Biochemist: How does a small helical binder cover a site where oily side chains lie among charged ones, given that burying a charge costs it its water? The target is a bacterial plasmid stabilization protein: MPRITFHPDVVKEVKSSYIWYQKQANGLGEDYLTELERSYQAIVELPETWPNFKKGFRRFLLSKFPFSIIYHFNGSTVFVVAVMHNSRKPGYWIERK

The starting minibinder has 71 residues: DDDDGGGEAEYARLAARLEADPEFQRAVLRLLLRLARRSPVEEVIEIARGFFSESPEAFERVLAEFERALQ

Structural biologist: We can compare each variant with the best design so far. All structures and binding changes here are computed from modelled interfaces, not measured.

Biochemist: Binder F51, in helix 3, rests against target V11, V14 and K15, and its backbone hydrogen-bonds to K15. Does F51Q improve recognition of the target?

Structural biologist: No, predicted recognition worsens, so F51 stays. The variant cannot be placed reliably on the target. A polar amide is probably a poor partner for the valines.

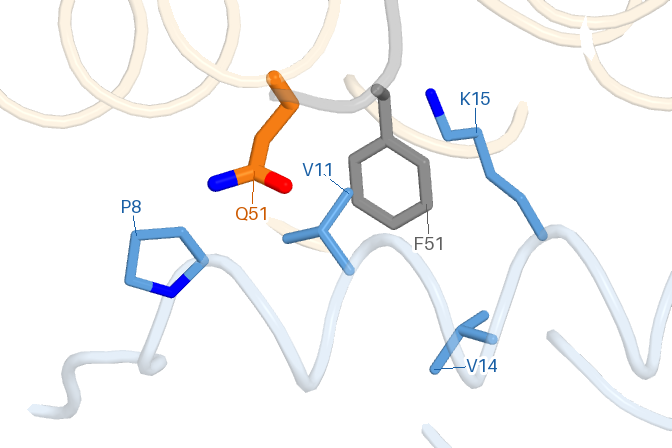
F51Q is laid onto the earlier design's pose, with the old side chain gray, the new one orange and target P8, V11, V14 and K15 blue. Here and below, any dashes link polar atoms that lie close in one sampled model; a bond that most other predictions lack is treated as absent in the text.

Biochemist: Binder E23, in helix 2, sits near another negative charge, target E30. If E23Y were the only difference, would binding remain the same?

Structural biologist: Yes, predicted binding is about the same, and E23 stays. The tyrosine lies against target E30, and binder R30 gains a hydrogen bond to target T34. The original repulsion may cost little.

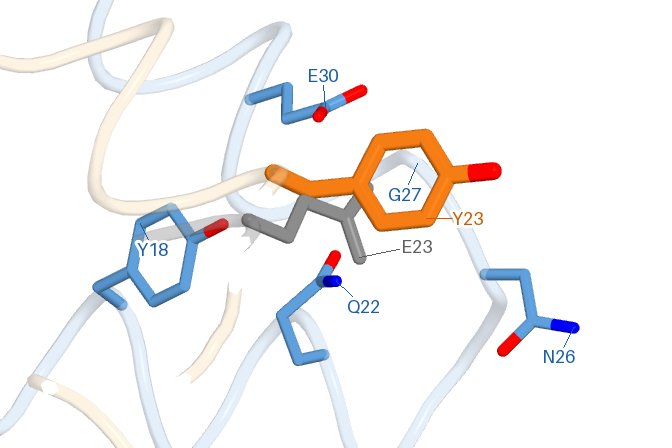
E23Y is shown with target Y18, Q22, N26, G27 and E30.

Biochemist: Binder E43, in helix 3, forms a salt bridge with target R3. What is the impact of E43R?

Structural biologist: Predicted binding strength decreases, so E43 is kept. No dependable pose emerges, but putting a positive charge beside target R3 plausibly turns attraction into repulsion.

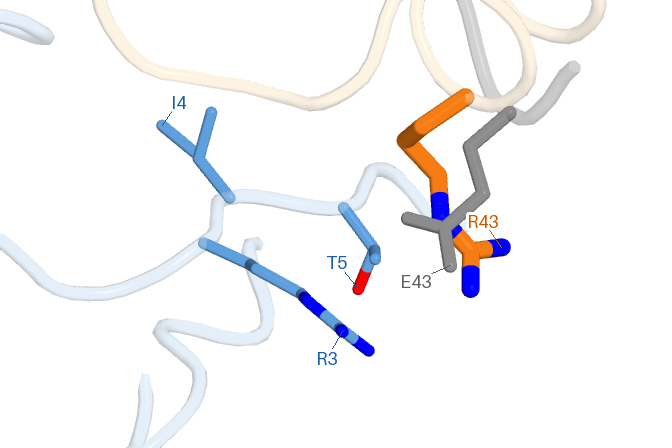
E43R is shown with target R3, I4 and T5.

Biochemist: Binder L31, in helix 2, touches target E37. If we introduced L31Y, should we expect improvement?

Structural biologist: Yes, improvement is expected, and this becomes the best design so far. The tyrosine contacts target L33, E37 and Y40 and hydrogen-bonds to Y40. A flat ring with a polar tip seems to suit this partly oily, partly polar stretch of helix.

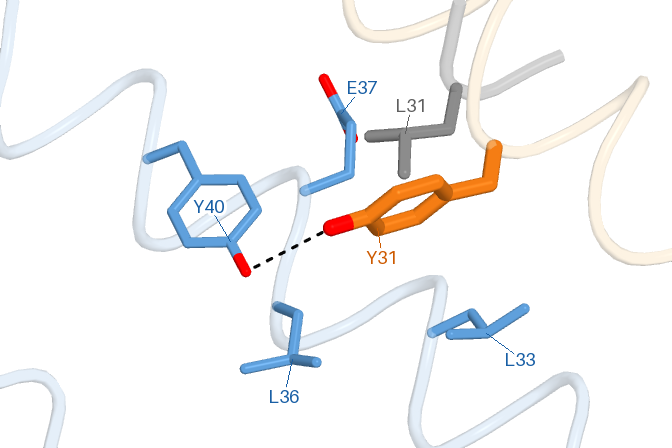
L31Y is shown with target L33, L36, E37 and Y40.

Biochemist: In that design, binder L35, a turn further along helix 2, leans on target E37 and Y40. Would L35N disrupt binding?

Structural biologist: Yes, predicted binding is severely disrupted, so L35 stays. The variant's placement is uncertain. Asparagine is shorter and polar, and probably cannot replace leucine's nonpolar contact with the ring of target Y40.

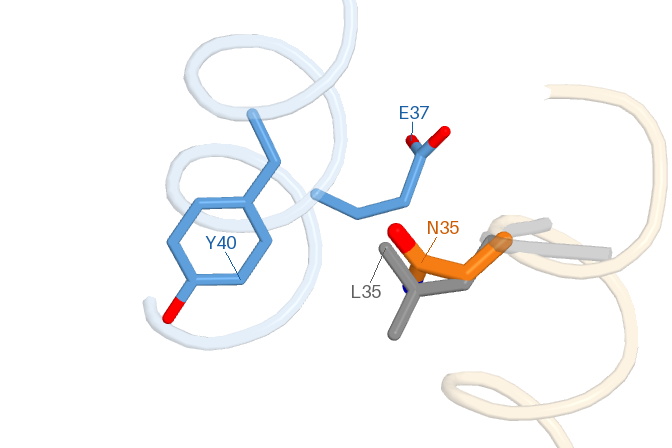
L35N is laid onto the earlier design's pose beside target E37 and Y40.

Biochemist: Binder Y31 has its contacts with target L33, E37 and Y40. Does Y31R weaken the interaction?

Structural biologist: No, the modelled interaction is essentially unaffected, and Y31 is retained. Arginine loses target Y40 but still lies along L33 and E37, and forms salt bridges with E30 and E37. Elsewhere, binder E10 pairs with target K23, and binder Y11 meets target S16 and I19. These gains may offset the lost ring.

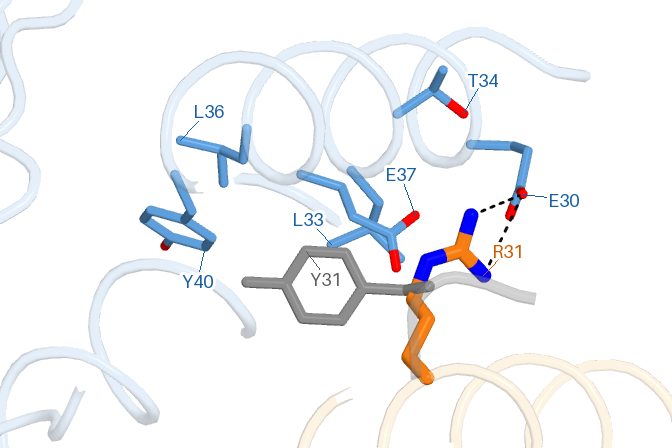
Y31R is shown with target E30, L33, T34, L36, E37 and Y40.

Biochemist: Does Y31E, placing an acid where the tyrosine meets target L33, E37 and Y40, confer better recognition?

Structural biologist: No, computed recognition worsens, and Y31 stays. There is no trustworthy pose to inspect, but target E30 and E37 would likely repel a carboxylate.

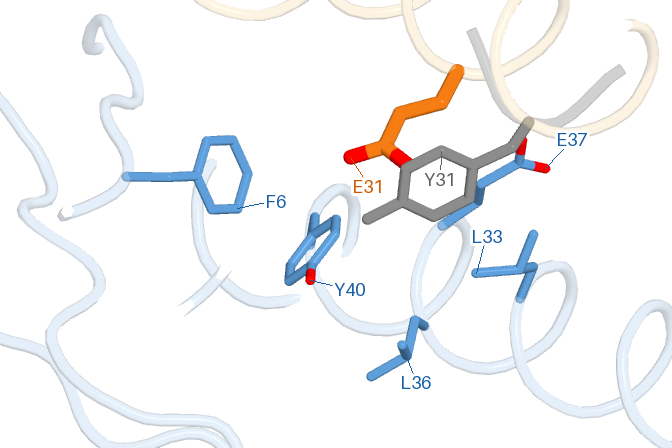
Y31E is shown with target F6, L33, L36, E37 and Y40.

Biochemist: Binder R34, in helix 2, lies against target E37 in the best design so far. With R34V as the only difference, would binding stay the same?

Structural biologist: No, it is predicted to increase greatly, and V34 is carried forward with Y31. Valine still touches target E37. Binder Y31 now reaches target L36, binder S53 hydrogen-bonds to target K15, and binder R38 trades target Q41 for M1. The arginine has no salt bridge in the preceding design, so a compact replacement may sacrifice little while letting its neighbours settle.

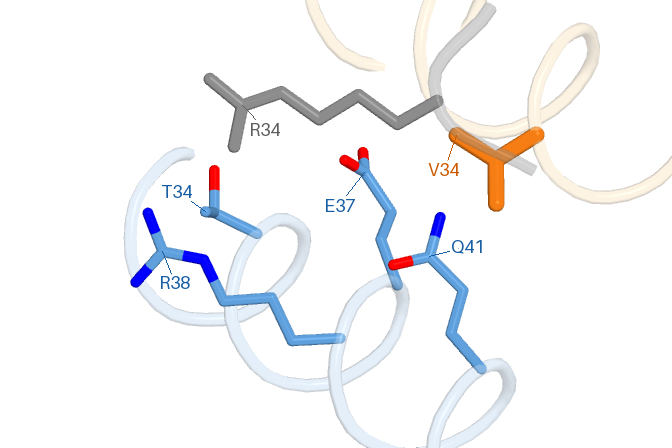
R34V is shown with the target's T34, E37, R38 and Q41.

Biochemist: Binder F24, early in helix 2, contacts target Y18. How does F24M affect binding strength?

Structural biologist: Predicted strength increases, so M24 joins the best design so far. Methionine keeps the contact with target Y18, binder L18 moves from target Y18 to Q22, and binder E23 gains hydrogen bonds to target Q22 and the G27 backbone. A flexible nonpolar chain may let this end of the helix fit more closely.

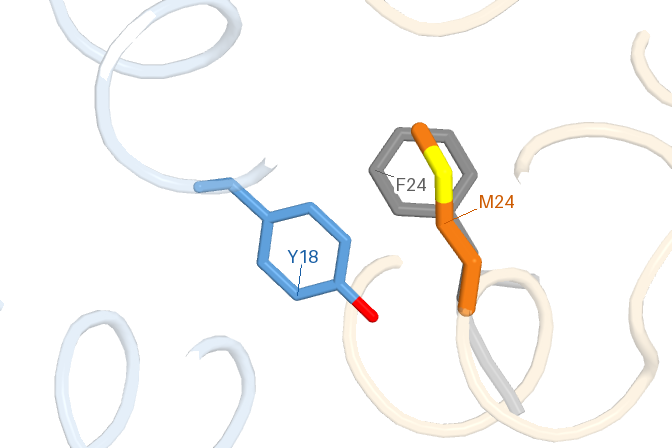
F24M is shown with target Y18.

Biochemist: Binder A27, in helix 2, sits against target E30. Should we expect A27Y to improve the binder?

Structural biologist: No, expect a steep decline, so A27 stays. The tyrosine touches and hydrogen-bonds to target E30, but binder E23 loses its bond to the target G27 backbone, and binder R38 exchanges target V44 for I4. The bulk may prop the helix away from its preferred position.

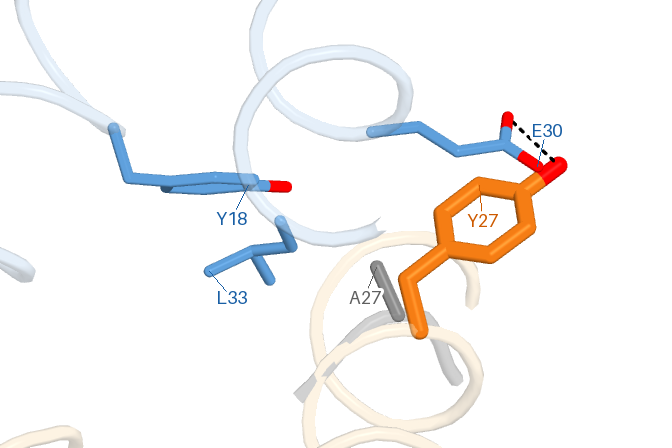
A27Y is shown with target Y18, E30 and L33.

Biochemist: Binder Y31 now contacts target L33, L36, E37 and Y40, still hydrogen-bonding to Y40. Would Y31K disrupt binding?

Structural biologist: Yes, predicted binding falls sharply, and Y31 remains. No reliable arrangement is found. Positive charge alone seems insufficient, perhaps because lysine lacks arginine's flat, broadly hydrogen-bonding tip. However, the arginine variant has neither V34 nor M24, so the comparison is imperfect.

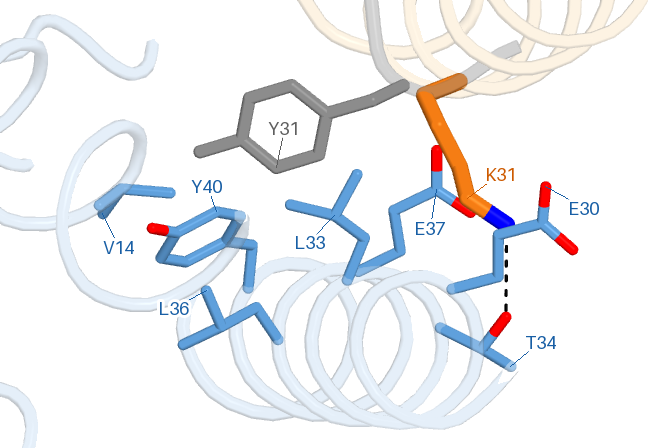
Y31K is shown with target residues including E30, L33, L36, E37 and Y40.

Biochemist: Binder F51 still covers target V11, V14 and K15. Does F51M weaken the interaction?

Structural biologist: No, the predicted interaction is essentially unchanged, and F51 is kept. Methionine preserves those contacts and the backbone hydrogen bond, though binder R38 loses target V44. Taken with the glutamine result, this suggests that nonpolar bulk matters here more than aromaticity.

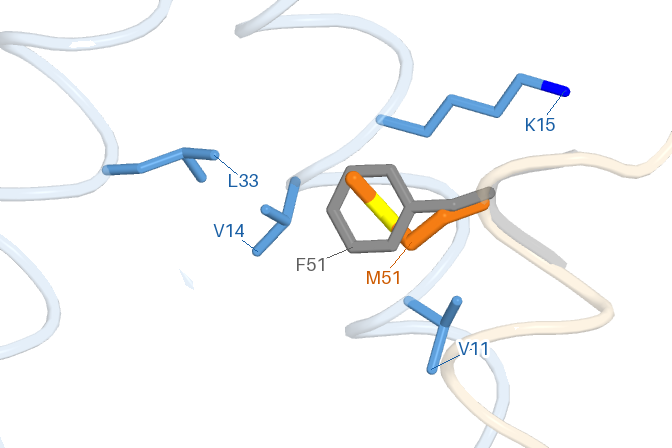
F51M is shown with target V11, V14, K15 and L33.

Biochemist: In the best design so far, binder E43 touches target T5 and hydrogen-bonds to the target F6 backbone. Does E43S improve recognition?

Structural biologist: No, modelled recognition is about the same, so E43 stays. Serine makes no persistent target contact, which suggests the glutamate's contacts are dispensable. Arginine's penalty here more likely comes from the charge or bulk it adds.

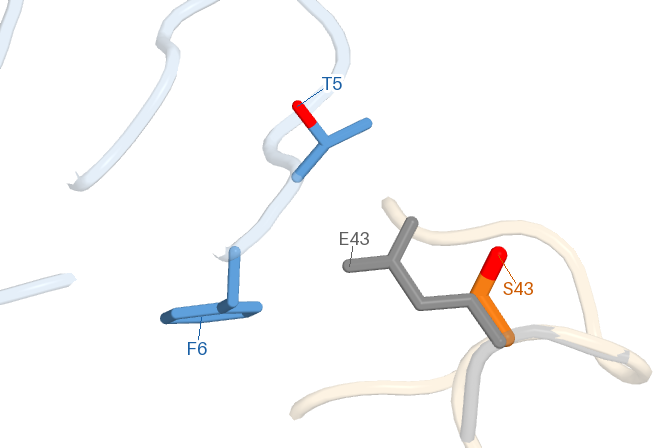
E43S is shown with target T5 and F6.

Biochemist: Binder I47, in helix 3, nestles against target F6 and V11. If I47D were the only substitution, would binding hold steady?

Structural biologist: No, it is predicted to decrease greatly, and I47 is retained. Aspartate finds no lasting partner and the binder shifts, losing the hydrogen bonds from its Y11 to target S16 and from its E43 to the target F6 backbone. Burying a charge against this oily patch is probably too costly.

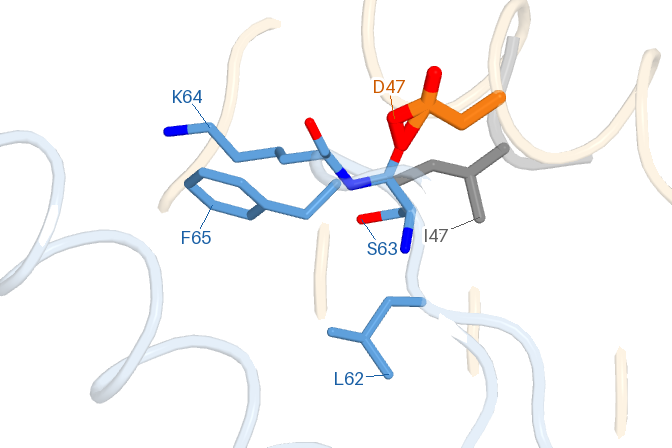
I47D is shown with the old binder laid onto the new pose, beside target L62, S63, K64 and F65.

Biochemist: What impact does Y31W have, given the tyrosine's contacts with target L33, L36, E37 and Y40?

Structural biologist: Computed binding strength drops a long way, so Y31 stays. Tryptophan touches target V14, L33, E37 and Y40, but loses L36 and the hydrogen bond to Y40. Binder E23 also loses its bonds to target Q22 and G27, as does binder E43 to target F6. The larger ring may unsettle the wider interface.

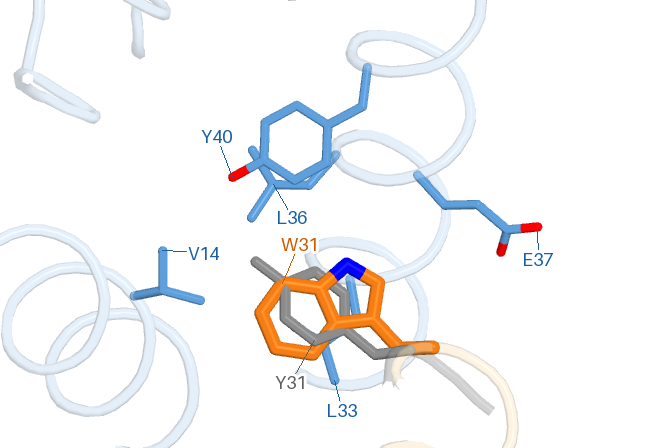
Y31W is shown with target V14, L33, L36, E37 and Y40.

Biochemist: Binder A27 offers just a methyl side chain to target E30. If we introduced A27F, should the binder improve?

Structural biologist: No, expect a large decline, and A27 is kept. The ring contacts target E30 and L33, but binder L18 loses target Q22, and binder E23 loses its hydrogen bonds to target Q22 and G27. Since tyrosine also fares badly, size is the likely problem.

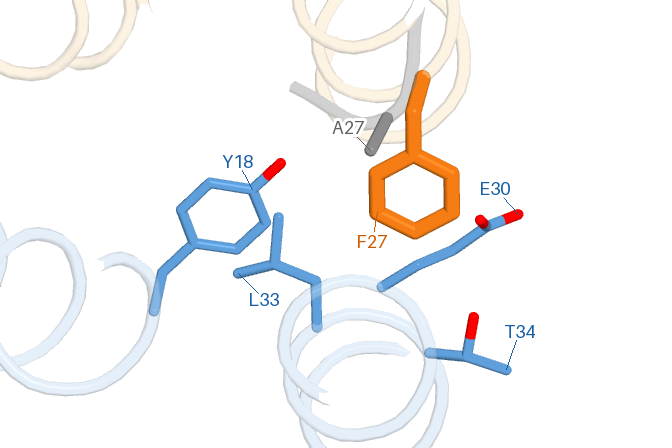
A27F is shown with target Y18, E30, L33 and T34.

Biochemist: Which design comes out best overall?

Structural biologist: The one carrying F24M, L31Y and R34V, which is predicted to bind far better than the start and has a confidently modelled interface: DDDDGGGEAEYARLAARLEADPEMQRAVLRYLLVLARRSPVEEVIEIARGFFSESPEAFERVLAEFERALQ

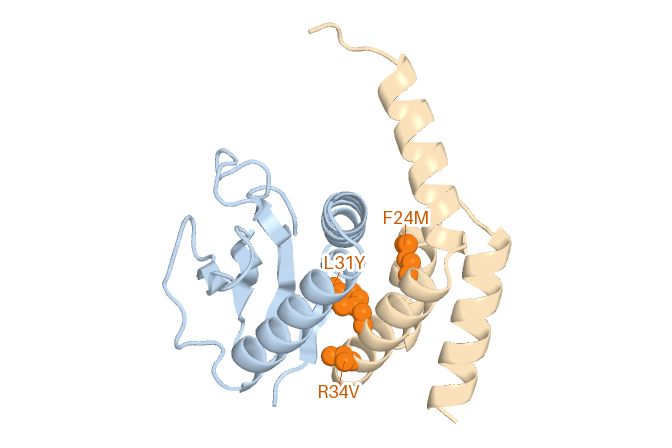
The whole final complex is shown with the target pale blue, the binder pale orange and the side chains that differ from the start as orange spheres.

Biochemist: So what does this target want from a binder?

Structural biologist: The predictions favor nonpolar side chains over target F6, V11, V14 and Y40, supplied by binder L35, I47 and either phenylalanine or methionine at 51. At binder position 31 they favor tyrosine, spanning target L33 to Y40, with arginine comparable in an earlier background. Around it they prefer compact valine at 34, small alanine at 27 and flexible methionine at 24. Binder position 43 tolerates serine, and 23 tolerates tyrosine, at least in the starting design.

They disfavor polar or charged replacements at binder positions 35, 47 and 51, aromatic rings at 27, arginine at 43, and glutamate, lysine or tryptophan at 31. An added contact seems most useful when the rest of the interface can stay seated around it.